Variant-by-variant notes on a nanobody against a bacterial RidA-family deaminase

Target: reactive intermediate/imine deaminase from Microbacteriaceae (possibly one domain of it), sequence: MTMKPLFTAEAPAPGGAYSQAMLAGDYIFTAGQVGLNPQTGETPADFREEVRQALANLRSVLAEGGADLNDVVRTMCLLTDIGNFAVFNEEYAAAFGEHRPARSTFGIALAGGFTVEIEAIAYTGGR
Starting nanobody, residues numbered sequentially from 1: QVQLQESGGGLVQAGGSLRLSCAASGSTSGIIAMGWYRQAPGKQRELVAAINDAGLKDYANSVKGRFTISRDNAANTVYLQMNSLKPEDTAVYYCNVQKRIYYLGYNAYWGQGTQVTVSS

Modelled complex:
């Protein structure tokens, strides 16, 4: 089994001692992706747009490992205000389409003023 | 604040080489990624190459095998060695730096751009 850190400039660079994702065999384990725009350094003020940016960042990290959202088998979705779940779920459903990974959703404090964070495990072994 | 000083652009014949450099100064602690983007007239700005503080590199497919990004951490300087240049590489090249600020916030900084022109 090989392990390889993944890096793309199309997602926010790591803010600490971690990788954007680790490729391990047929699996990709992403760090939590937040709604930071990697080219501007800004986060959208609108929660829906912040979710879209977090999902775009997740797509970019997965693509570096040769995967897309259809390869995701599990997500962990972190919201600072669980009352935003309906809006979050609309954008999540739009991004994943008919694909339904296992999911946990939490109301929890997030660092850095972010209101959403999404991490994923992807599997590419059936390719 | 981070100030970026770009250099190395210019006019070169197809097949030639150029080396871009970008030195970061000012509040440079917390720089986690440095790189280069380019914008040709009438096109969107696109990633060329980036390197993080662990030395991992990301290249656009159009430049793989021809361009090499490297970083001198002591000098807070990123370099782009551009070999086998083609007319389609003609663009303004922008240095980009991502810097961690308080907690998980990030700032992105951009250079003013340096023109690269590749004549056929």
């Amino acid at each position: 089994m090989t392990m390889k850190p993944l890096f793309t400039a199309e997602a926010p660079a790591p803010g600490g001692a971690y990788s954007q994702a680790m490729l391990a065999g047929d699996y990709i384990f992403t760090a939590g992706q937040v709604g930071l725009n990697p080219q501007t350094g800004e986060t959208p003020a609108d929660f829906r747009e912040e979710v879209r940016q977090a999902l775009a960042n997740l797509r970019s990290v997965l693509a570096e490992g040769g995967a897309d959202l259809n390869d995701v088998v599990r997500t962990m979705c972190l919201l600072t205000d669980i009352g935003n779940f309906a809006v979050f779920n609309e954008e999540y459903a739009a991004a994943f389409g008919e694909h339904r990974p296992a999911r946990s959703t939490f109301g929890i404090a997030l660092a850095g003023g972010f209101t959403v964070e999404i991490e994923a495990i992807a599997y590419t072994g059936g390719r | 604040q981070v100030q970026l000083q770009e250099s190395g652009g210019g006019l070169v014949q197809a097949g030639g080489s150029l080396r871009l450099s970008c030195a970061a100064s000012g509040s440079t602690s917390g720089i986690i990624a440095m790189g280069w983007y380019r914008q040709a007239p009438g096109k969107q700005r696109e990633l060329v190459a980036a390197i993080n503080d662990a030395g991992l590199k990301d290249y656009a497919n159009s430049v793989k095998g021809r361009f090499t990004i490297s970083r001198d951490n002591a000098a807070n300087t990123v370099y782009l060695q551009m070999n086998s240049l083609k007319p389609e590489d003609t663009a303004v090249y922008y240095c980009n730096v991502q810097k961690r600020i308080y907690y998980l916030g990030y700032n992105a900084y951009w250079g003013q751009g340096t023109q690269v022109t590749v004549s056929s």

The structures and the better-or-worse calls below all come from computation; nothing here has been measured at the bench.

1. Once L56W is made, the binder is predicted to grip the target more loosely than the template does. Position 56 is in the binder's CDR2, and the edit swaps a mid-sized greasy side chain for a much larger aromatic one. The model could not place either version reliably on the target, so there are no contacts to explain the drop. Extra bulk may simply be unwelcome here. The template kept L56.

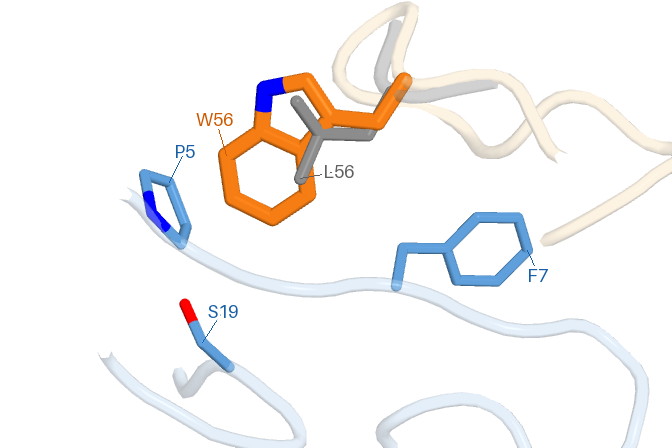
Close-up of L56W, with the old side chain in gray, the new one in orange and target residues P5, F7 and S19 in blue. Each close-up shows one of several predicted models, with close polar atoms joined by dashes; the text counts only contacts that most of the models share.

2. The K57E variant — no gain, no loss predicted. K57 is next door in CDR2, and this replacement turns a positive charge into a negative one. With no dependable placement before or after, the contacts cannot say why so drastic a change made no difference. One possibility is that this side chain does little at the interface. K57 stayed.

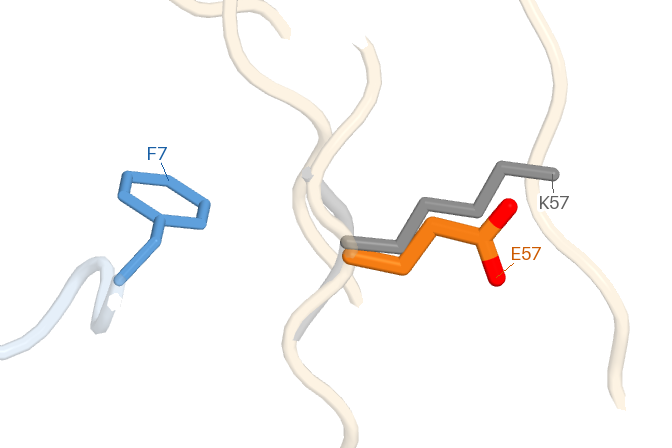
Close-up of K57E, with target residue F7 drawn.

3. Taken on its own, L56Y appears, in the predictions, to disfavor binding. This was another aromatic at CDR2 position 56, smaller than tryptophan and carrying a hydroxyl. Again neither version had a trustworthy placement, so the contacts are silent. The result fits the idea that a large flat ring suits this position poorly. L56 was retained.

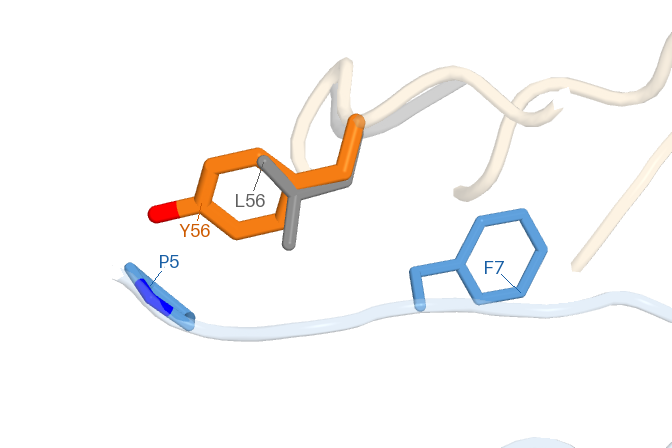
Close-up of L56Y, with target residues P5 and F7 drawn.

4. L104T in the binder is expected to leave affinity for the target intact. L104 is in CDR3, and threonine is shorter and more polar. The model still had no settled arrangement for either version, so what leucine was doing there, if anything, could not be read. The template went on with L104.

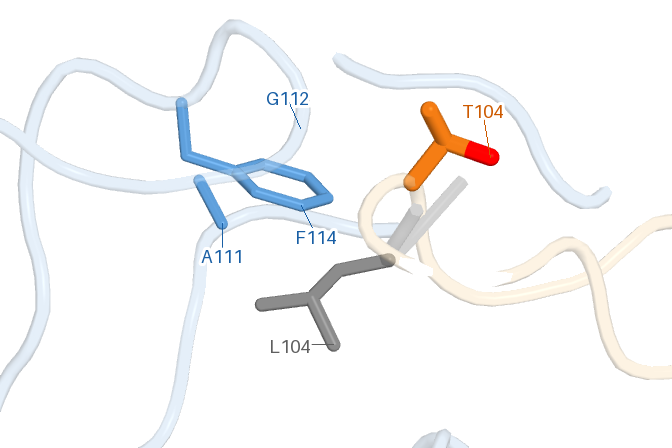
Close-up of L104T, with target residues A111, G112 and F114 drawn.

5. Once R100L is made, the binder is predicted to grip the target about as tightly as the template does. The replacement removes a positive charge from CDR3 and puts a greasy side chain in its place. No reliable contacts were modelled on either side of the change, so the neutral result has no structural explanation. R100 stayed.

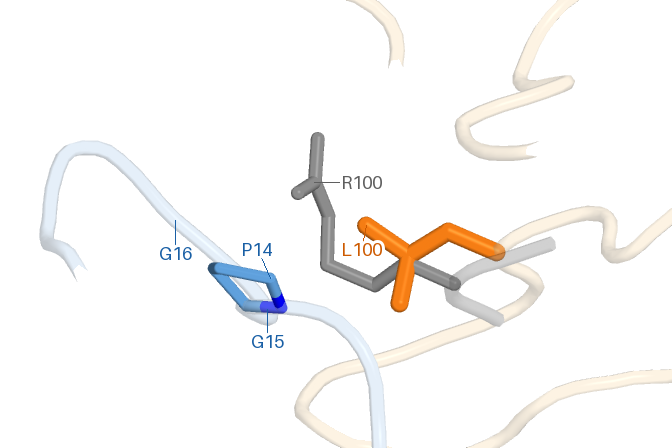
Close-up of R100L, with target residues P14, G15 and G16 drawn.

6. The G105R variant — a keeper, predicted to bind the target better. Glycine at CDR3 position 105 had no side chain to offer, and the template had no dependable placement. With arginine, the model settled on one: R105 hydrogen-bonds to the target's T43 and to the backbone of G112, and lies against F114. A long side chain that is both polar and partly greasy probably suits this mixed surface. R105 became part of the template.

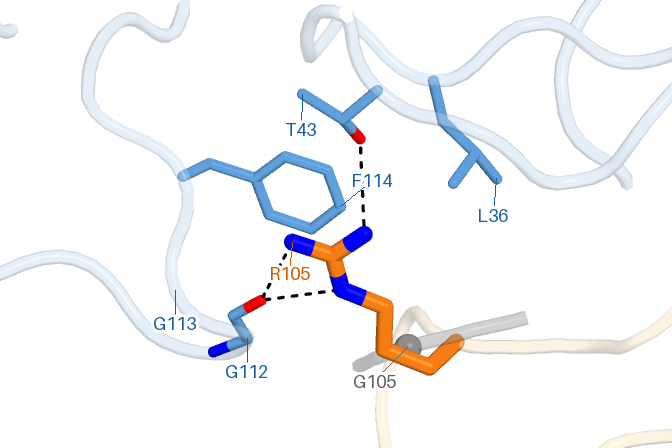
Close-up of G105R, with target residues L36, T43, G112, G113 and F114 drawn.

7. Taken on its own, N52T appears to be binding-neutral in the predictions. N52, in CDR2, rested against the target's F7, and threonine did the same. Elsewhere the binder's Q98 and Y106 gained hydrogen bonds to the backbone of A13, while Y106 gave up one to the backbone of P38 and L104 came away from F114. The similar contact with F7 probably explains the tie. N52 was kept.

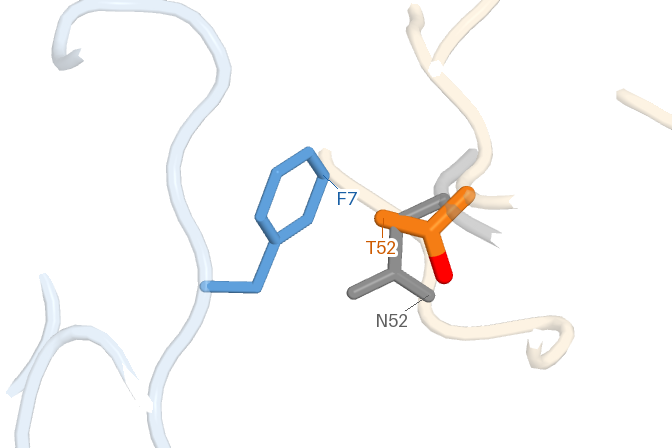
Close-up of N52T, with target residue F7 drawn.

8. L56M in the binder is expected to leave affinity for the target intact. With the placement now settled, L56 could be seen nestling against the target's P5 and F7. Methionine held both and also touched L6. It is a greasy side chain of similar size, so an even result is unsurprising. L56 remained.

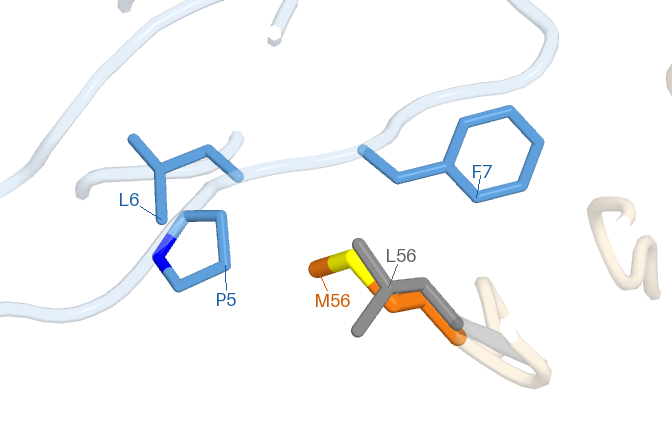
Close-up of L56M, with target residues P5, L6 and F7 drawn.

9. Once A50Y is made, the binder is predicted to grip the target far more loosely than the template does. A50 is a small CDR2 residue that sat against the target's F7. With tyrosine there, the model no longer found a dependable placement at all. The likeliest reason is size: the spot seems to have room for a methyl group but not for a ring. A50 stayed.

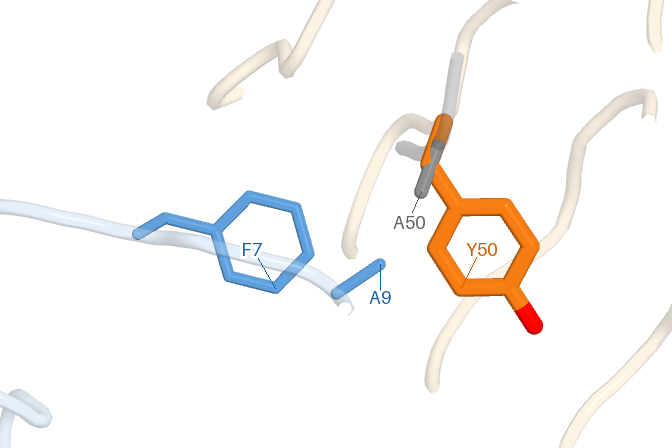
Close-up of A50Y, with target residues F7 and A9 drawn.

10. The R105S variant — no gain, no loss predicted. Serine gave up everything R105 had been doing: the hydrogen bonds to T43 and the G112 backbone, and the contact with F114. R100 also lost a hydrogen bond to the backbone of G15, and A108 came away from T40. In exchange, L104 moved onto G15 and V34, and Y106 traded its hydrogen bond to the P38 backbone for one to the A13 backbone. Those new contacts may have offset the losses. R105 was retained.

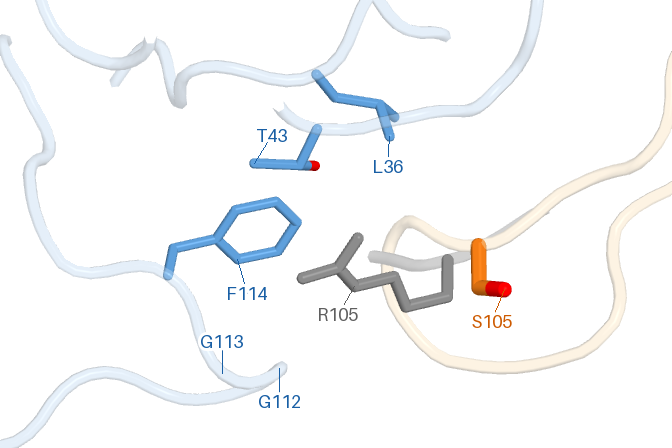
Close-up of R105S, with target residues L36, T43, G112, G113 and F114 drawn.

11. Taken on its own, L104R appears, in the predictions, to favor binding. L104 had offered only greasy contact with the target's A111 and F114. Arginine kept F114, added a hydrogen bond to the A111 backbone and formed a salt bridge with E117, at the cost of R100's hydrogen bond to the G15 backbone. Pairing a positive side chain with the target's acidic E117 is the probable source of the gain. R104 joined the template.

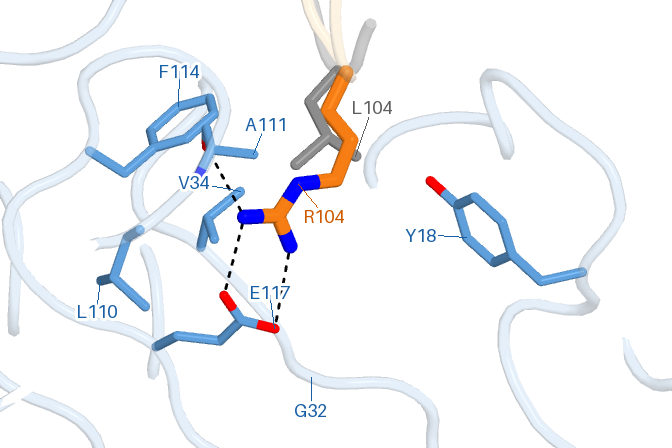
Close-up of L104R, with target residues Y18, G32, V34, L110, A111, F114 and E117 drawn.

12. R105E in the binder is expected to lower affinity for the target, and by a wide margin. In the template, R105 hydrogen-bonded to T43 and the G112 backbone and rested on L36 and F114. Glutamate made only marginal contact with L36 and G112, and Y106 let go of the P38 backbone and G41. New contacts from Y37 to the A9 backbone and from Y103 to G15 did not compensate. Since serine had also lost R105's contacts without a penalty, though before R104 was present, the negative charge itself may be the problem. R105 stayed.

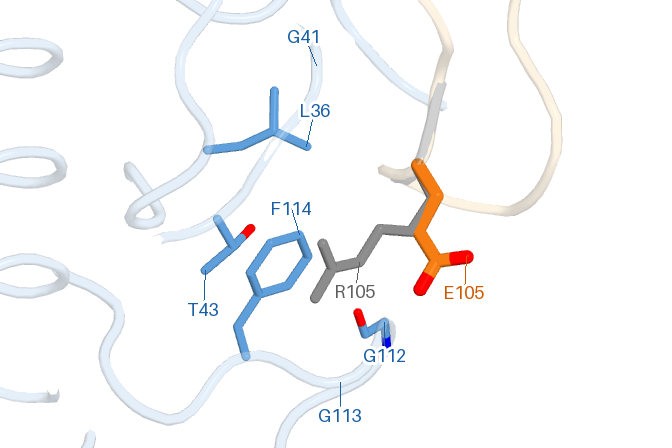
Close-up of R105E, with target residues L36, G41, T43, G112, G113 and F114 drawn.

13. Once A108V is made, the binder is predicted to grip the target about as tightly as the template does. A108, late in CDR3, touched the target's T40. The slightly larger valine reached Q39 too, but Q98 and Y106 both lost hydrogen bonds to the P38 backbone, and Y106 left G41. Small gains and losses may have cancelled out. A108 was kept.

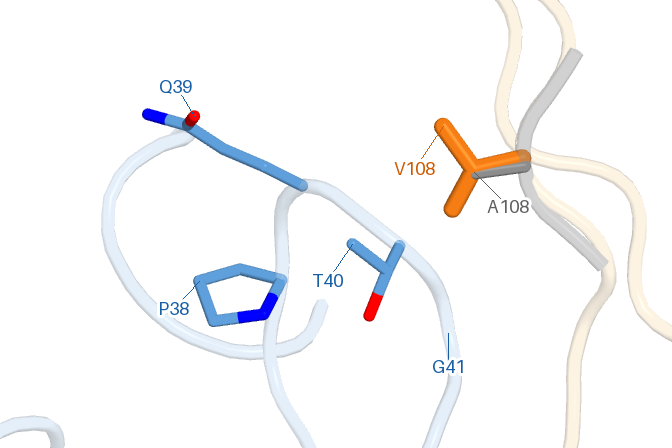
Close-up of A108V, with target residues P38, Q39, T40 and G41 drawn.

14. The L56G variant — no gain, no loss predicted. Glycine removed the side chain that had rested on P5 and F7, leaving only a faint touch on F7. That leucine's contacts could go at no predicted cost suggests they contribute little. L56 remained in the template all the same.

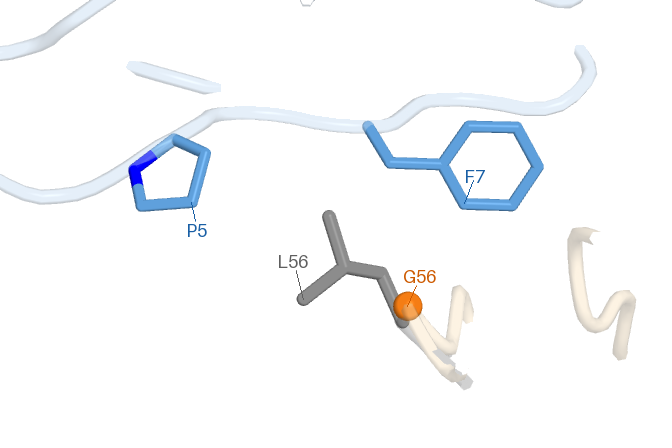
Close-up of L56G, with target residues P5 and F7 drawn.

15. Taken on its own, R105Y appears, in the predictions, to disfavor binding strongly. Tyrosine still touched L36 and F114, added G112, and kept a hydrogen bond to the G112 backbone. What went missing was the bond to T43 and, next door, R104's hydrogen bond to the A111 backbone, though R104 gained V34 and Y103 gained F114. These losses look modest for so large a drop, so the contacts explain it only in part. R105 stayed.

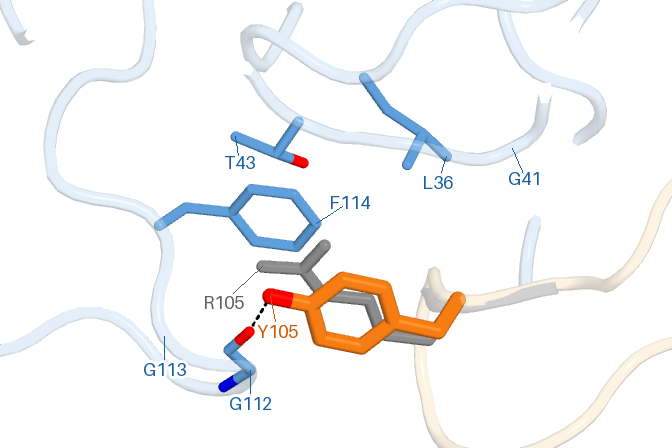
Close-up of R105Y, with target residues L36, G41, T43, G112, G113 and F114 drawn.

16. L56V in the binder is expected to lower affinity for the target. Valine, shorter than leucine and branched closer to the backbone, held F7 but lost P5. That cannot be the whole story, because glycine gave up more and came out even. The contacts leave this one unexplained. L56 was retained.

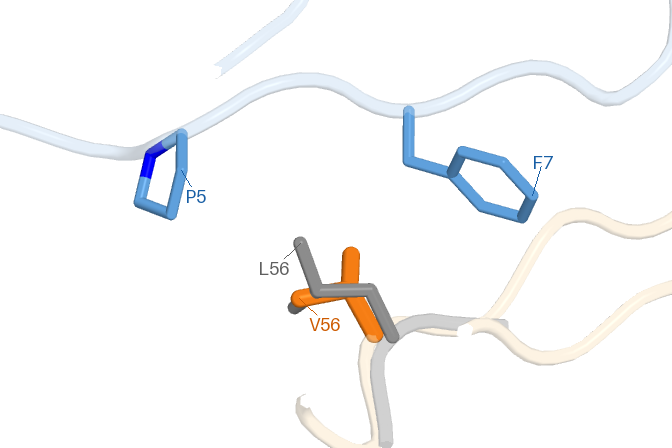
Close-up of L56V, with target residues P5 and F7 drawn.

17. Once Q98K is made, the binder is predicted to grip the target far more tightly than the template does. Q98, at the start of CDR3, hydrogen-bonded to the P38 backbone. Lysine lost that bond and only grazed A13 and P38, while Y106 gained contact with A13. On contacts alone this looks like a poor trade, so the size of the gain is unexplained. The replacement does add a positive charge, but no acidic partner was seen. K98 entered the template.

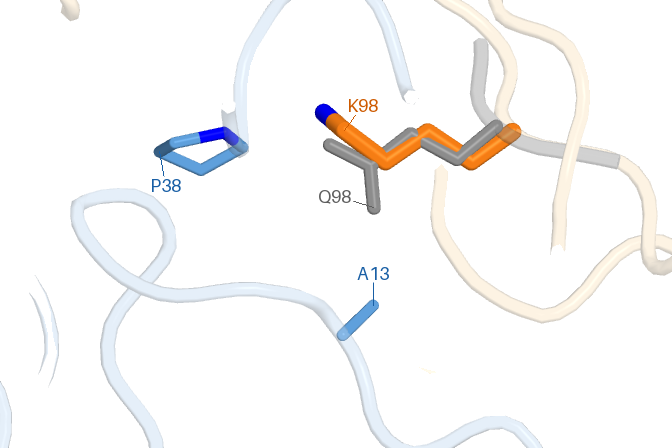
Close-up of Q98K, with target residues A13 and P38 drawn.

18. The A108V variant — no gain, no loss predicted, this time with K98 in place. Valine again touched Q39 as well as T40. K98 picked up a hydrogen bond to the P38 backbone and Y106 one to the A13 backbone, yet the prediction did not move. Both alanine and valine seem to fit here. A108 stayed.

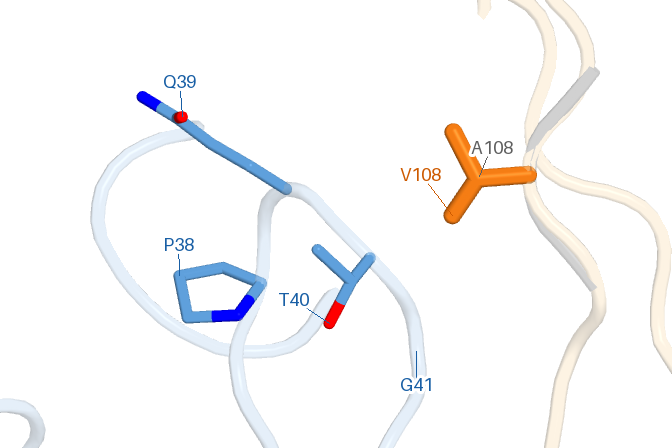
Close-up of A108V in the template carrying K98, with target residues P38, Q39, T40 and G41 drawn.

The overall best is therefore the template from variant 17, which carries G105R, L104R and Q98K and is predicted to bind far better than the starting nanobody: QVQLQESGGGLVQAGGSLRLSCAASGSTSGIIAMGWYRQAPGKQRELVAAINDAGLKDYANSVKGRFTISRDNAANTVYLQMNSLKPEDTAVYYCNVKKRIYYRRYNAYWGQGTQVTVSS

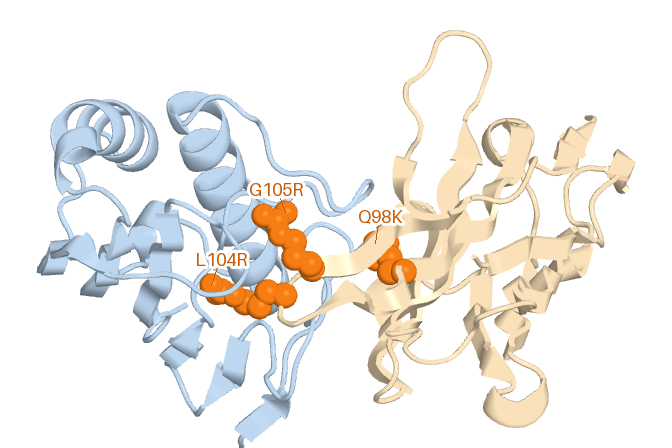
The whole final complex, with the target in pale blue, the binder in pale orange and the side chains that differ from the start as orange spheres.

What does this target want from a binder? The predictions favor a CDR3 with positive, hydrogen-bonding side chains. Position 104 is best filled by arginine, which can pair with the target's E117 and still lie on F114. At 105, arginine serves T43, the G112 backbone and F114. Serine came out level there before R104 was present, but glutamate and tyrosine are to be avoided. Lysine is favored at 98, for reasons the contacts don't show. Y106, never varied, sits among P12, A13, L36 and G41, so an aromatic looks sensible there.

CDR2 faces the greasy patch around F7. Position 50 should stay small, as tyrosine was predicted to be very costly. Position 56 accepts leucine, methionine or glycine, but tryptophan, tyrosine and valine all did worse, so neither size nor greasiness alone settles the choice. Asparagine and threonine look interchangeable at 52, as do alanine and valine at 108. D58, also untested, hydrogen-bonds to T8 and the A9 backbone but sits near the target's E64, a like charge that might be worth relieving.